Designing a minibinder against a bacterial four helix bundle protein

A phenylalanine, its aromatic ring next in sequence to a histidine, marks the tail of the target, a bacterial four helix bundle protein.

Target sequence: MPKITAFEELTCWKEARTLVKKIYSATHESPFSKDFGLRDQIQRASVSVMTNISEGFSRYHRKESVRFFDFSQSSAAEVKSLLYVAEDLGYLSNEKAKELREQATSCQRLVLGLIKHFNKQ

The binder has 64 residues and three helices, and starts without a reliable placement on the target.

Starting sequence: MTEDEAFNKAMEVYDKLVAAGKDSPEDVVNAIKAIAKEAGIDDKELLKDFRMAQYQAKQYYPPD

In silico complex, binder last:
């Protein structure tokens, strides 16, 4: 199998990119779009999931990579928590909130797999 | 046990099976199904998530 040589090839990065797209789409809809505080917070957390994967991939030392991957999985947890707030406020249907939490969980689990892998080496 | 704890346990149990030389595909699948049953979650979903994480990890060579 060819080894991964760019962060764009990582499944977790691709899943995080999809999460970001879905979060921005959901937060663009009224009335969610008018809650500037919550919208801004969940958008930033979703972007952090993606960017921290890129940062972790780019490090020369595995402990640094693990630290960034850990920030990524924590940001995914933050997105999942904020989606409960959006759901409770009626900004998202139960179905949509569940879909988005599942996307964030997929990202999180893939990143946790990388952390485990890096810590073994 | 939460779904997140089940996933972390699946990764830990896999490492123990590998270390013991008992990581046949059947043994791995059975161990993950037992964890899913204990957690009360779908074993097919846990197995899928585990396999995806393992596949990605095996293609990535960490730095020193």
């Amino acid at each position: 199998m060819p080894k991964i040589t760019a962060f764009e090839e990582l499944t977790c990065w691709k899943e995080a990119r999809t999460l970001v797209k879905k979060i921005y789409s959901a937060t663009h809809e009224s009335p969610f779009s008018k809650d500037f505080g919550l919208r801004d917070q969940i958008q930033r957390a979703s972007v952090s999931v993606m960017t921290n994967i890129s940062e972790g991939f780019s490090r020369y030392h595995r402990k640094e990579s693990v630290r960034f991957f850990d920030f990524s999985q924590s940001s995914a947890a933050e997105v999942k928590s904020l989606l409960y707030v959006a759901e409770d406020l009626g900004y998202l249907s139960n179905e949509k909130a569940k879909e988005l939490r599942e996307q964030a969980t997929s990202c999180q689990r893939l990143v946790l797999g990388l952390i485990k892998h890096f810590n073994k080496q | 046990m939460t779904e997140d704890e089940a996933f972390n346990k699946a990764m830990e149990v896999y490492d123990k099976l590998v270390a013991a030389g008992k990581d046949s595909p059947e043994d791995v699948v059975n161990a993950i199904k037992a964890i899913a049953k204990e957690a009360g979650i779908d074993d097919k979903e846990l197995l899928k998530d585990f396999r995806m994480a393992q596949y990605q990890a095996k293609q990535y060579y960490p730095p020193d």

All structures and outcomes here are computed, and none is measured at the bench. Each step edits the current lead, the best design so far, and is compared with it.

Q: What do F7→Q in the binder's first helix and A57→T in its third do?

A: Predicted binding is reduced. Both edits add polarity, but neither design docks convincingly, so contacts offer no explanation.

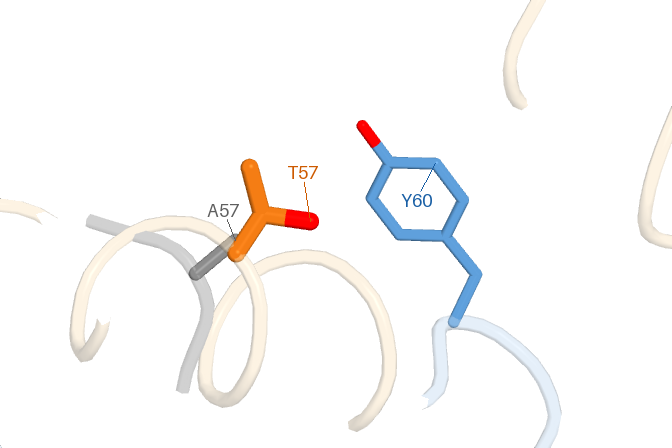
A57→T near target Y60, with the old binder overlaid on the new pose (old side chain gray, new orange, target blue). In every panel, a dashed line is a polar contact in that particular model; the text counts only contacts that most of the models share.

Q: How about E3→Y in the first helix and P62→M in the binder's tail?

A: This pair comes out behind in the prediction. With these larger, more hydrophobic side chains, the placement remains uncertain.

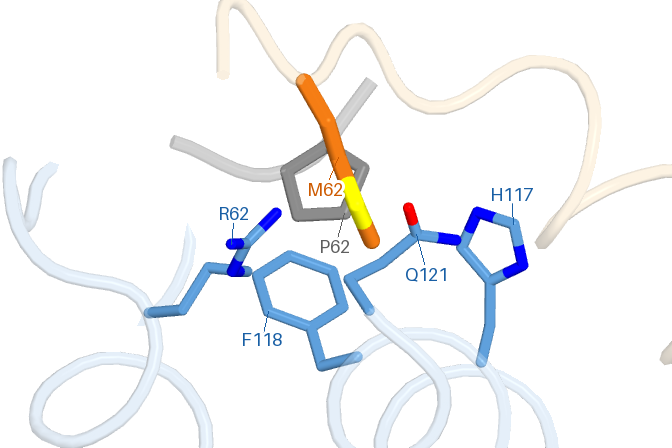
P62→M with target R62, H117, F118 and Q121.

Q: What follows from N8→E in the first helix and Q59→R in the third?

A: Predicted binding is greatly improved, and this becomes the current lead. The binder now has a defined pose. Its R59 lies against target M1 and I4, hydrogen bonds to the backbone of target P2, and pairs backbone to backbone with I4. Binder E8 only grazes target L112, though the step cannot separate the two edits.

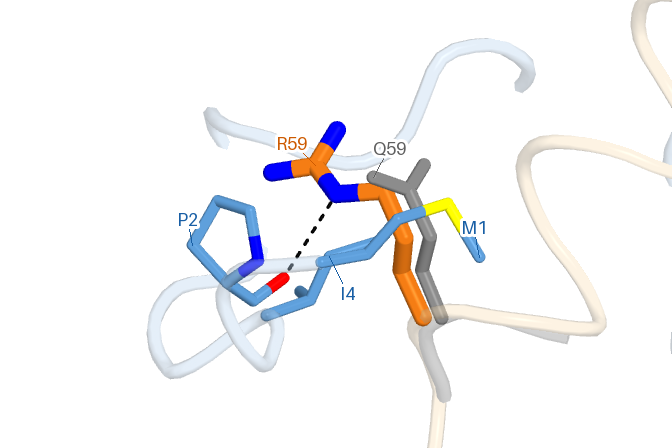
Q59→R with target M1, P2 and I4.

Q: What if D49→E and Y61→F in the third helix join P63→E and D64→N in the tail?

A: The result is a far poorer predicted binder, with no dependable pose. In the current lead, D49 forms a salt bridge with target R109, Y61 rests on target K3, and P63 and D64 hold target R62 through their backbones. Disturbing any of these could be responsible.

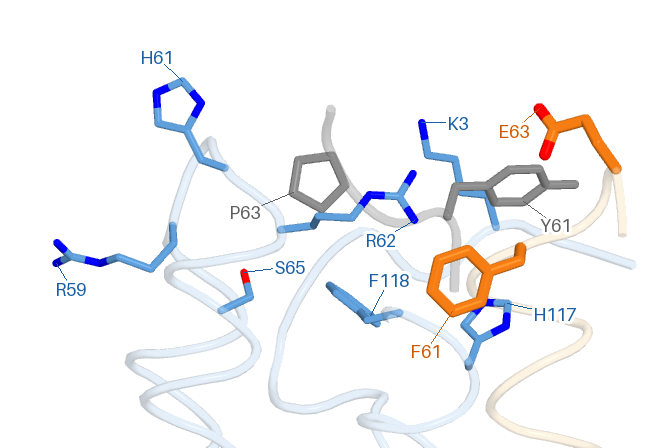
P63→E and Y61→F overlaid on the earlier pose, near target K3, H61, R62 and F118.

Q: Does removing a charge with E3→Q matter?

A: Predicted binding is essentially unchanged, and the edit is not kept. Either side chain only brushes target R109, which suggests a peripheral position.

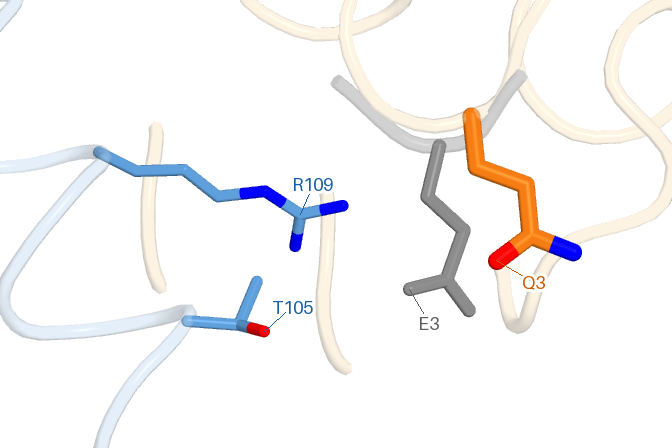
E3→Q with target T105 and R109.

Q: How do M11→L, in the first helix, and P63→E fare?

A: The predicted effect is negative. Leucine rests on target K116 as methionine does, but glutamate gives up the proline's packing against target Y60, H61, R62 and F118. Binder D49 also loses target S106. These losses may outweigh a new salt bridge from binder D4 to target R109 in this setting.

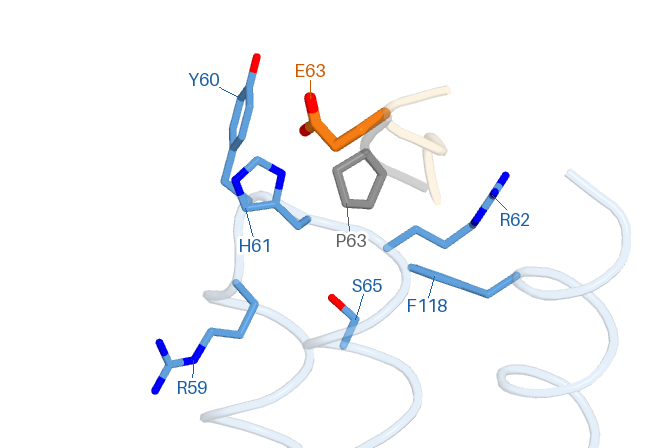
P63→E with target Y60, H61, R62 and F118.

Q: What does M52→A in the third helix do?

A: It comes out ahead in the prediction and is kept. Methionine presses against target T11, E15 and L110, while alanine hardly reaches T11 and L110. The long side chain may crowd this partly polar patch, so more contact need not mean a better fit.

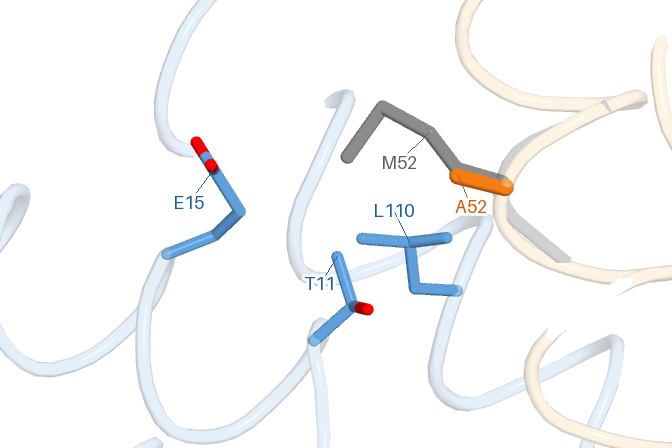
M52→A with target T11, E15 and L110.

Q: And D49→E together with P62→G?

A: Predicted binding is reduced. The longer acid keeps the salt bridge to target R109 but loses the hydrogen bond to target S106. Glycine gives up the proline's contacts with target R62, H117 and F118, and the pose shifts. Neither edit can be singled out.

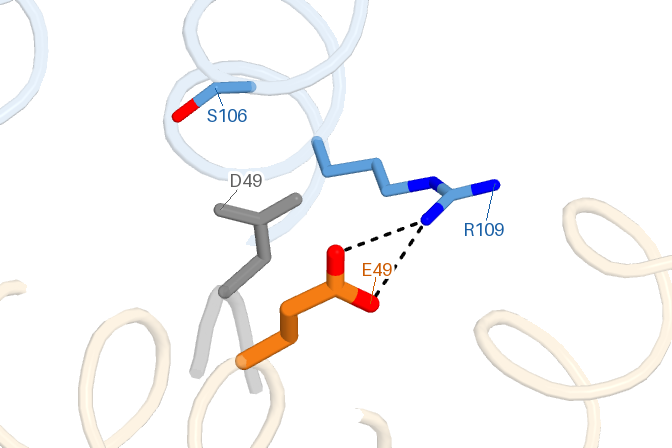
D49→E with target S106 and R109.

Q: What happens with L46→K and Y55→D, both in the third helix?

A: The design falls far behind in the prediction. Binder position 46 only skims target R109 either way, but aspartate cannot cover target M1 as the tyrosine ring does. Binder D4 also loses its salt bridge to target K80. A short acid plausibly makes a poor partner for the nonpolar methionine side chain.

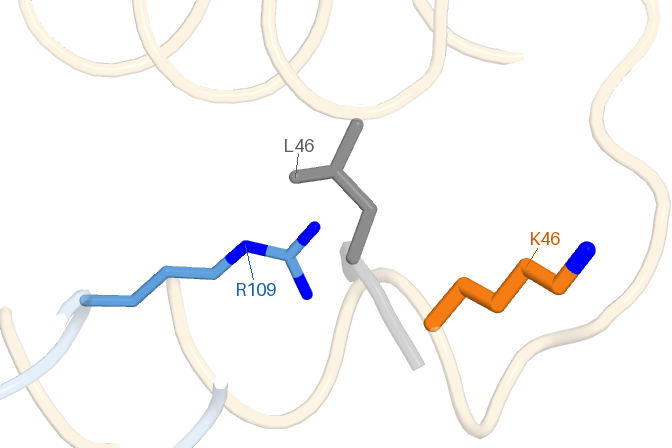
L46→K with target R109.

Q: What comes of combining M11→L, E12→D and D15→G in the first helix with P63→E?

A: This is a better predicted binder, and all four edits carry forward. In a shifted pose, binder L11 sits against target L112, G113 and K116, while binder D12 and E8 form salt bridges with K116, and binder D4 with target R109. Binder positions 15 and 63 lose their contacts. M11→L and P63→E fall behind as a pair in the earlier step, so their effect appears to depend on the surrounding sequence.

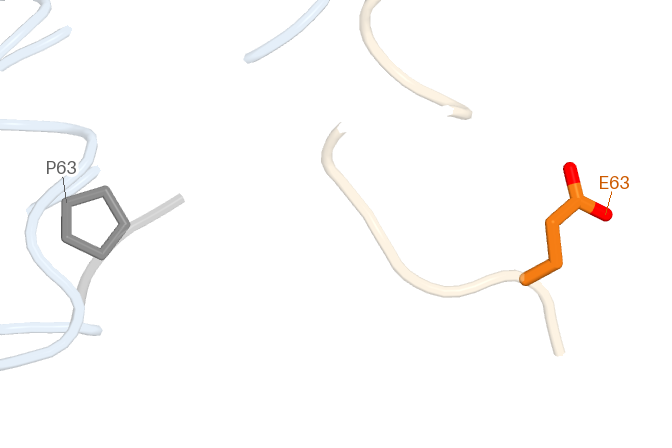
P63→E, with the old binder overlaid on the new pose and no target residue near enough to draw.

Q: What about D27→E in the second helix with the reversion R59→Q?

A: The predicted effect is negative. Binder position 27 makes no lasting contact, and Q59 keeps the packing and backbone bond with target I4 while adding target M1. The contacts do not explain this result.

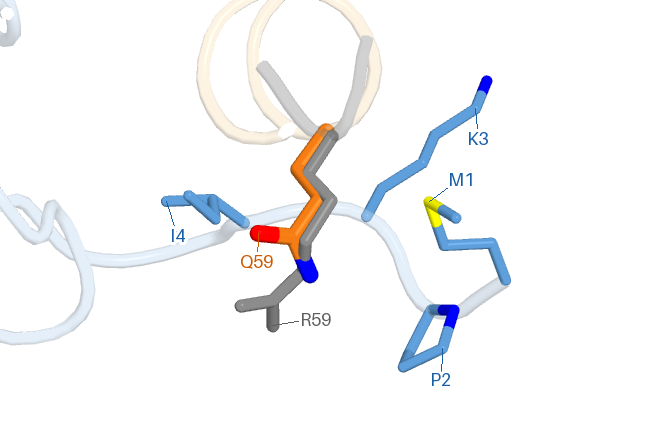
R59→Q with target M1, P2, K3 and I4.

Q: How does A19→R, in the first helix, do alongside P62→G?

A: Predicted binding is improved, and both edits enter the current lead. The long arginine reaches target F118, where alanine has no steady contact. Binder E63 now lies against target H117 and hydrogen bonds to it. The proline has already lost its contacts in this pose, so glycine may cost little and let the tail settle.

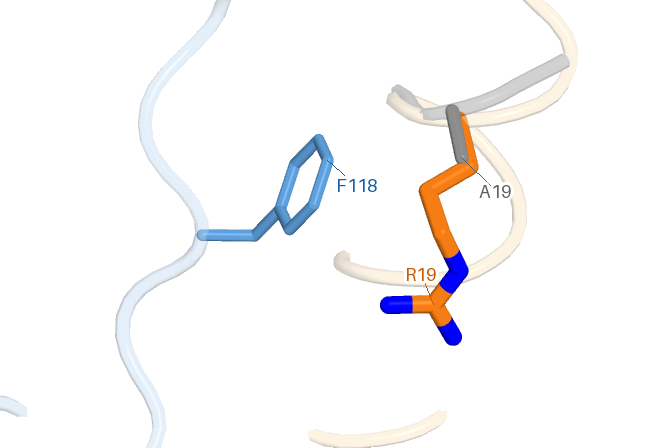
A19→R with target F118.

Q: What is the effect of Y60→L in the binder's third helix?

A: It gives a poorer predicted binder. Tyrosine occupies a hydrophobic pocket formed by target L10, F57, F69 and L114. Leucine gains target I4 but loses F69, and neighbouring binder Y61 loses its hydrogen bonds. The pocket seems to suit the reach of an aromatic ring.

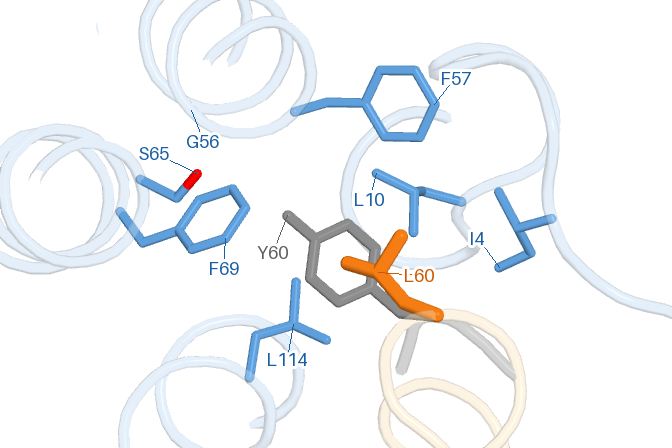
Y60→L with target I4, L10, F57, F69 and L114.

Q: How do the aromatic swaps Y55→F and Y61→W turn out?

A: They come out behind in the prediction. Binder F55 still covers target M1. Tryptophan keeps the hydrogen bond to the backbone of target L114 but loses the one to target R62. It also contacts target F118 while binder V18 and R19 let go of it, so its bulk may compete with the first helix.

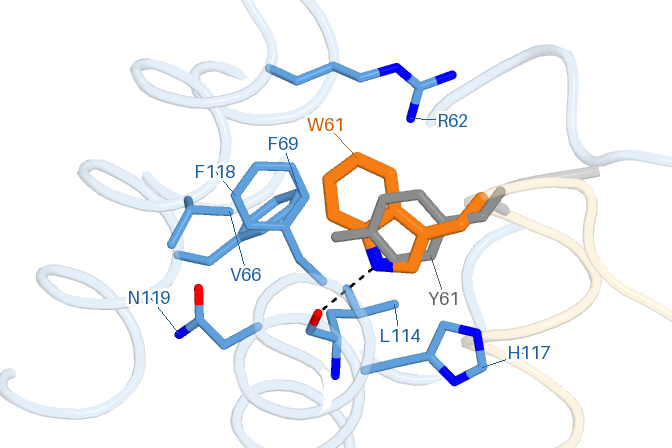
Y61→W with target R62, V66, L114, H117 and F118.

Q: What if Y60→L is paired with Y61→N?

A: Predicted binding is sharply reduced. Leucine again misses target F69, and the small asparagine loses the tyrosine's packing and hydrogen bonds at target R62 and L114. Binder V18 and R19 also leave target F118. The drop exceeds that of Y60→L alone, pointing to a contribution from binder Y61.

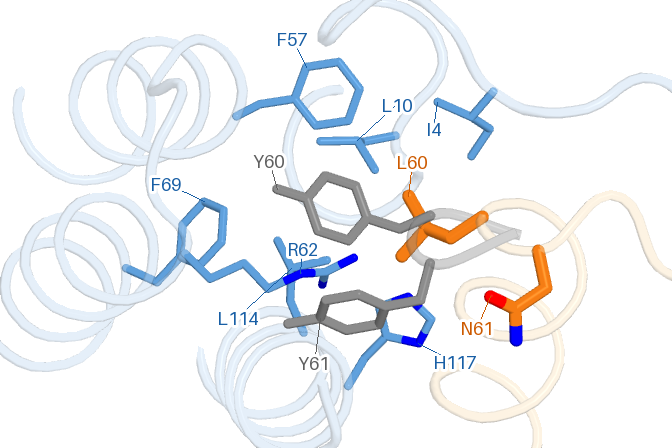
Y60→L and Y61→N with target L10, F57, R62, F69, L114 and H117.

Q: What results from L11→E, the loop edit D23→V, and Q56→L and K58→D in the third helix?

A: The predicted effect is strongly negative, and the binder has no clear placement. Acids replace residues that lie against target L112 and M1. Nonpolar side chains replace binder D23, which pairs with target K120, and binder Q56, which hydrogen bonds to the target backbone. Any of these could contribute.

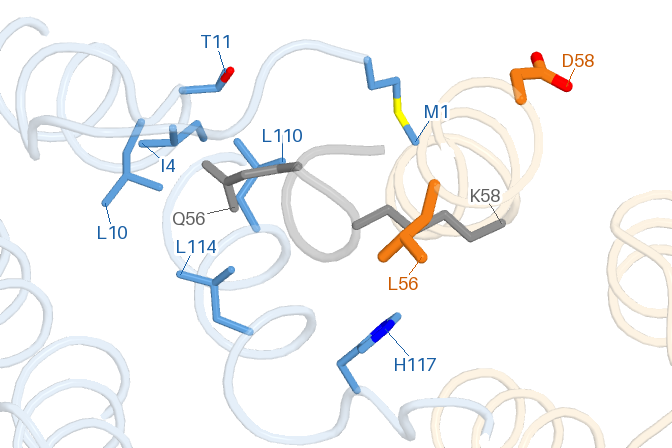
Q56→L and K58→D overlaid on the earlier pose, near target M1, L10, T11, L110 and L114.

Q: What does Q56→R do by itself?

A: It makes a much poorer predicted binder, without a trustworthy pose. Glutamine fits among target L10, C12 and L114 and hydrogen bonds to the backbones of target T11, C12 and L110. Its amide both donates and accepts hydrogen bonds, which the longer, charged arginine probably cannot mimic in this space.

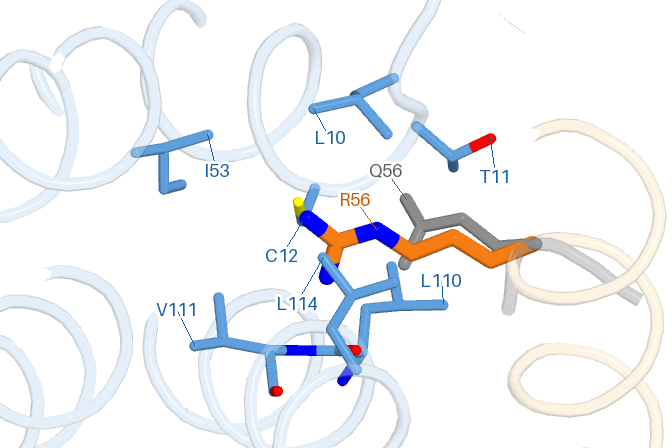
Q56→R overlaid on the earlier pose, near target L10, T11, C12, L110 and L114.

Q: How does E63→F in the tail fare?

A: It lands far behind in the prediction. Glutamate contacts target H117 and N119, whereas phenylalanine lies against target M1 and cannot make the side-chain hydrogen bond to H117. Binder V18 and R19 lose target F118, and binder Y61 its hydrogen bond to target R62, suggesting a wider rearrangement.

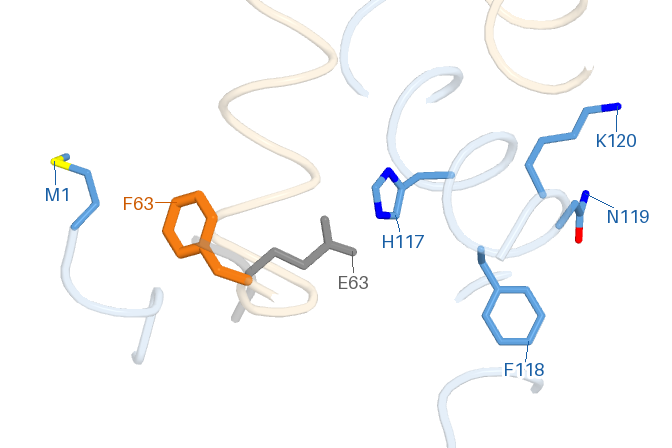
E63→F with target M1, H117, F118, N119 and K120.

The best design overall, far ahead of the start in the prediction and confidently placed, carries N8→E, M11→L, E12→D, D15→G, A19→R, M52→A, Q59→R, P62→G and P63→E.

Final sequence: MTEDEAFEKALDVYGKLVRAGKDSPEDVVNAIKAIAKEAGIDDKELLKDFRAAQYQAKRYYGED

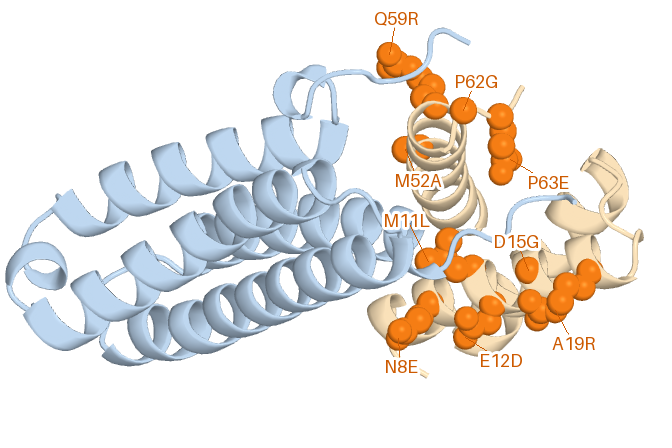
The final complex, with the target pale blue, the binder pale orange and side chains that differ from the start as orange spheres.

The predictions favor an interface built on the binder's third helix: glutamine at 56 to hydrogen bond with the target backbone, tyrosine at 60 for the hydrophobic pocket, and small alanine at 52. In the tail, glutamate at 63 suits target H117 in the final pose. Combined edits also support tyrosine at 61 between target R62 and L114, with an aromatic ring at 55 and arginine at 59 against the target's N-terminus.

Around this core, the favored design sets binder L11 against target L112 and G113, and binder V18 and R19 against target F118. Binder acids meet the target's positive charges: D4 pairs with target K80 and R109, D49 with target R109, E8 and D12 with target K116, and D23 with target K120. The predictions disfavor arginine at binder position 56, methionine at 52, smaller replacements for the tyrosines at 60 and 61, phenylalanine at 63 and, less certainly, an acid at 55.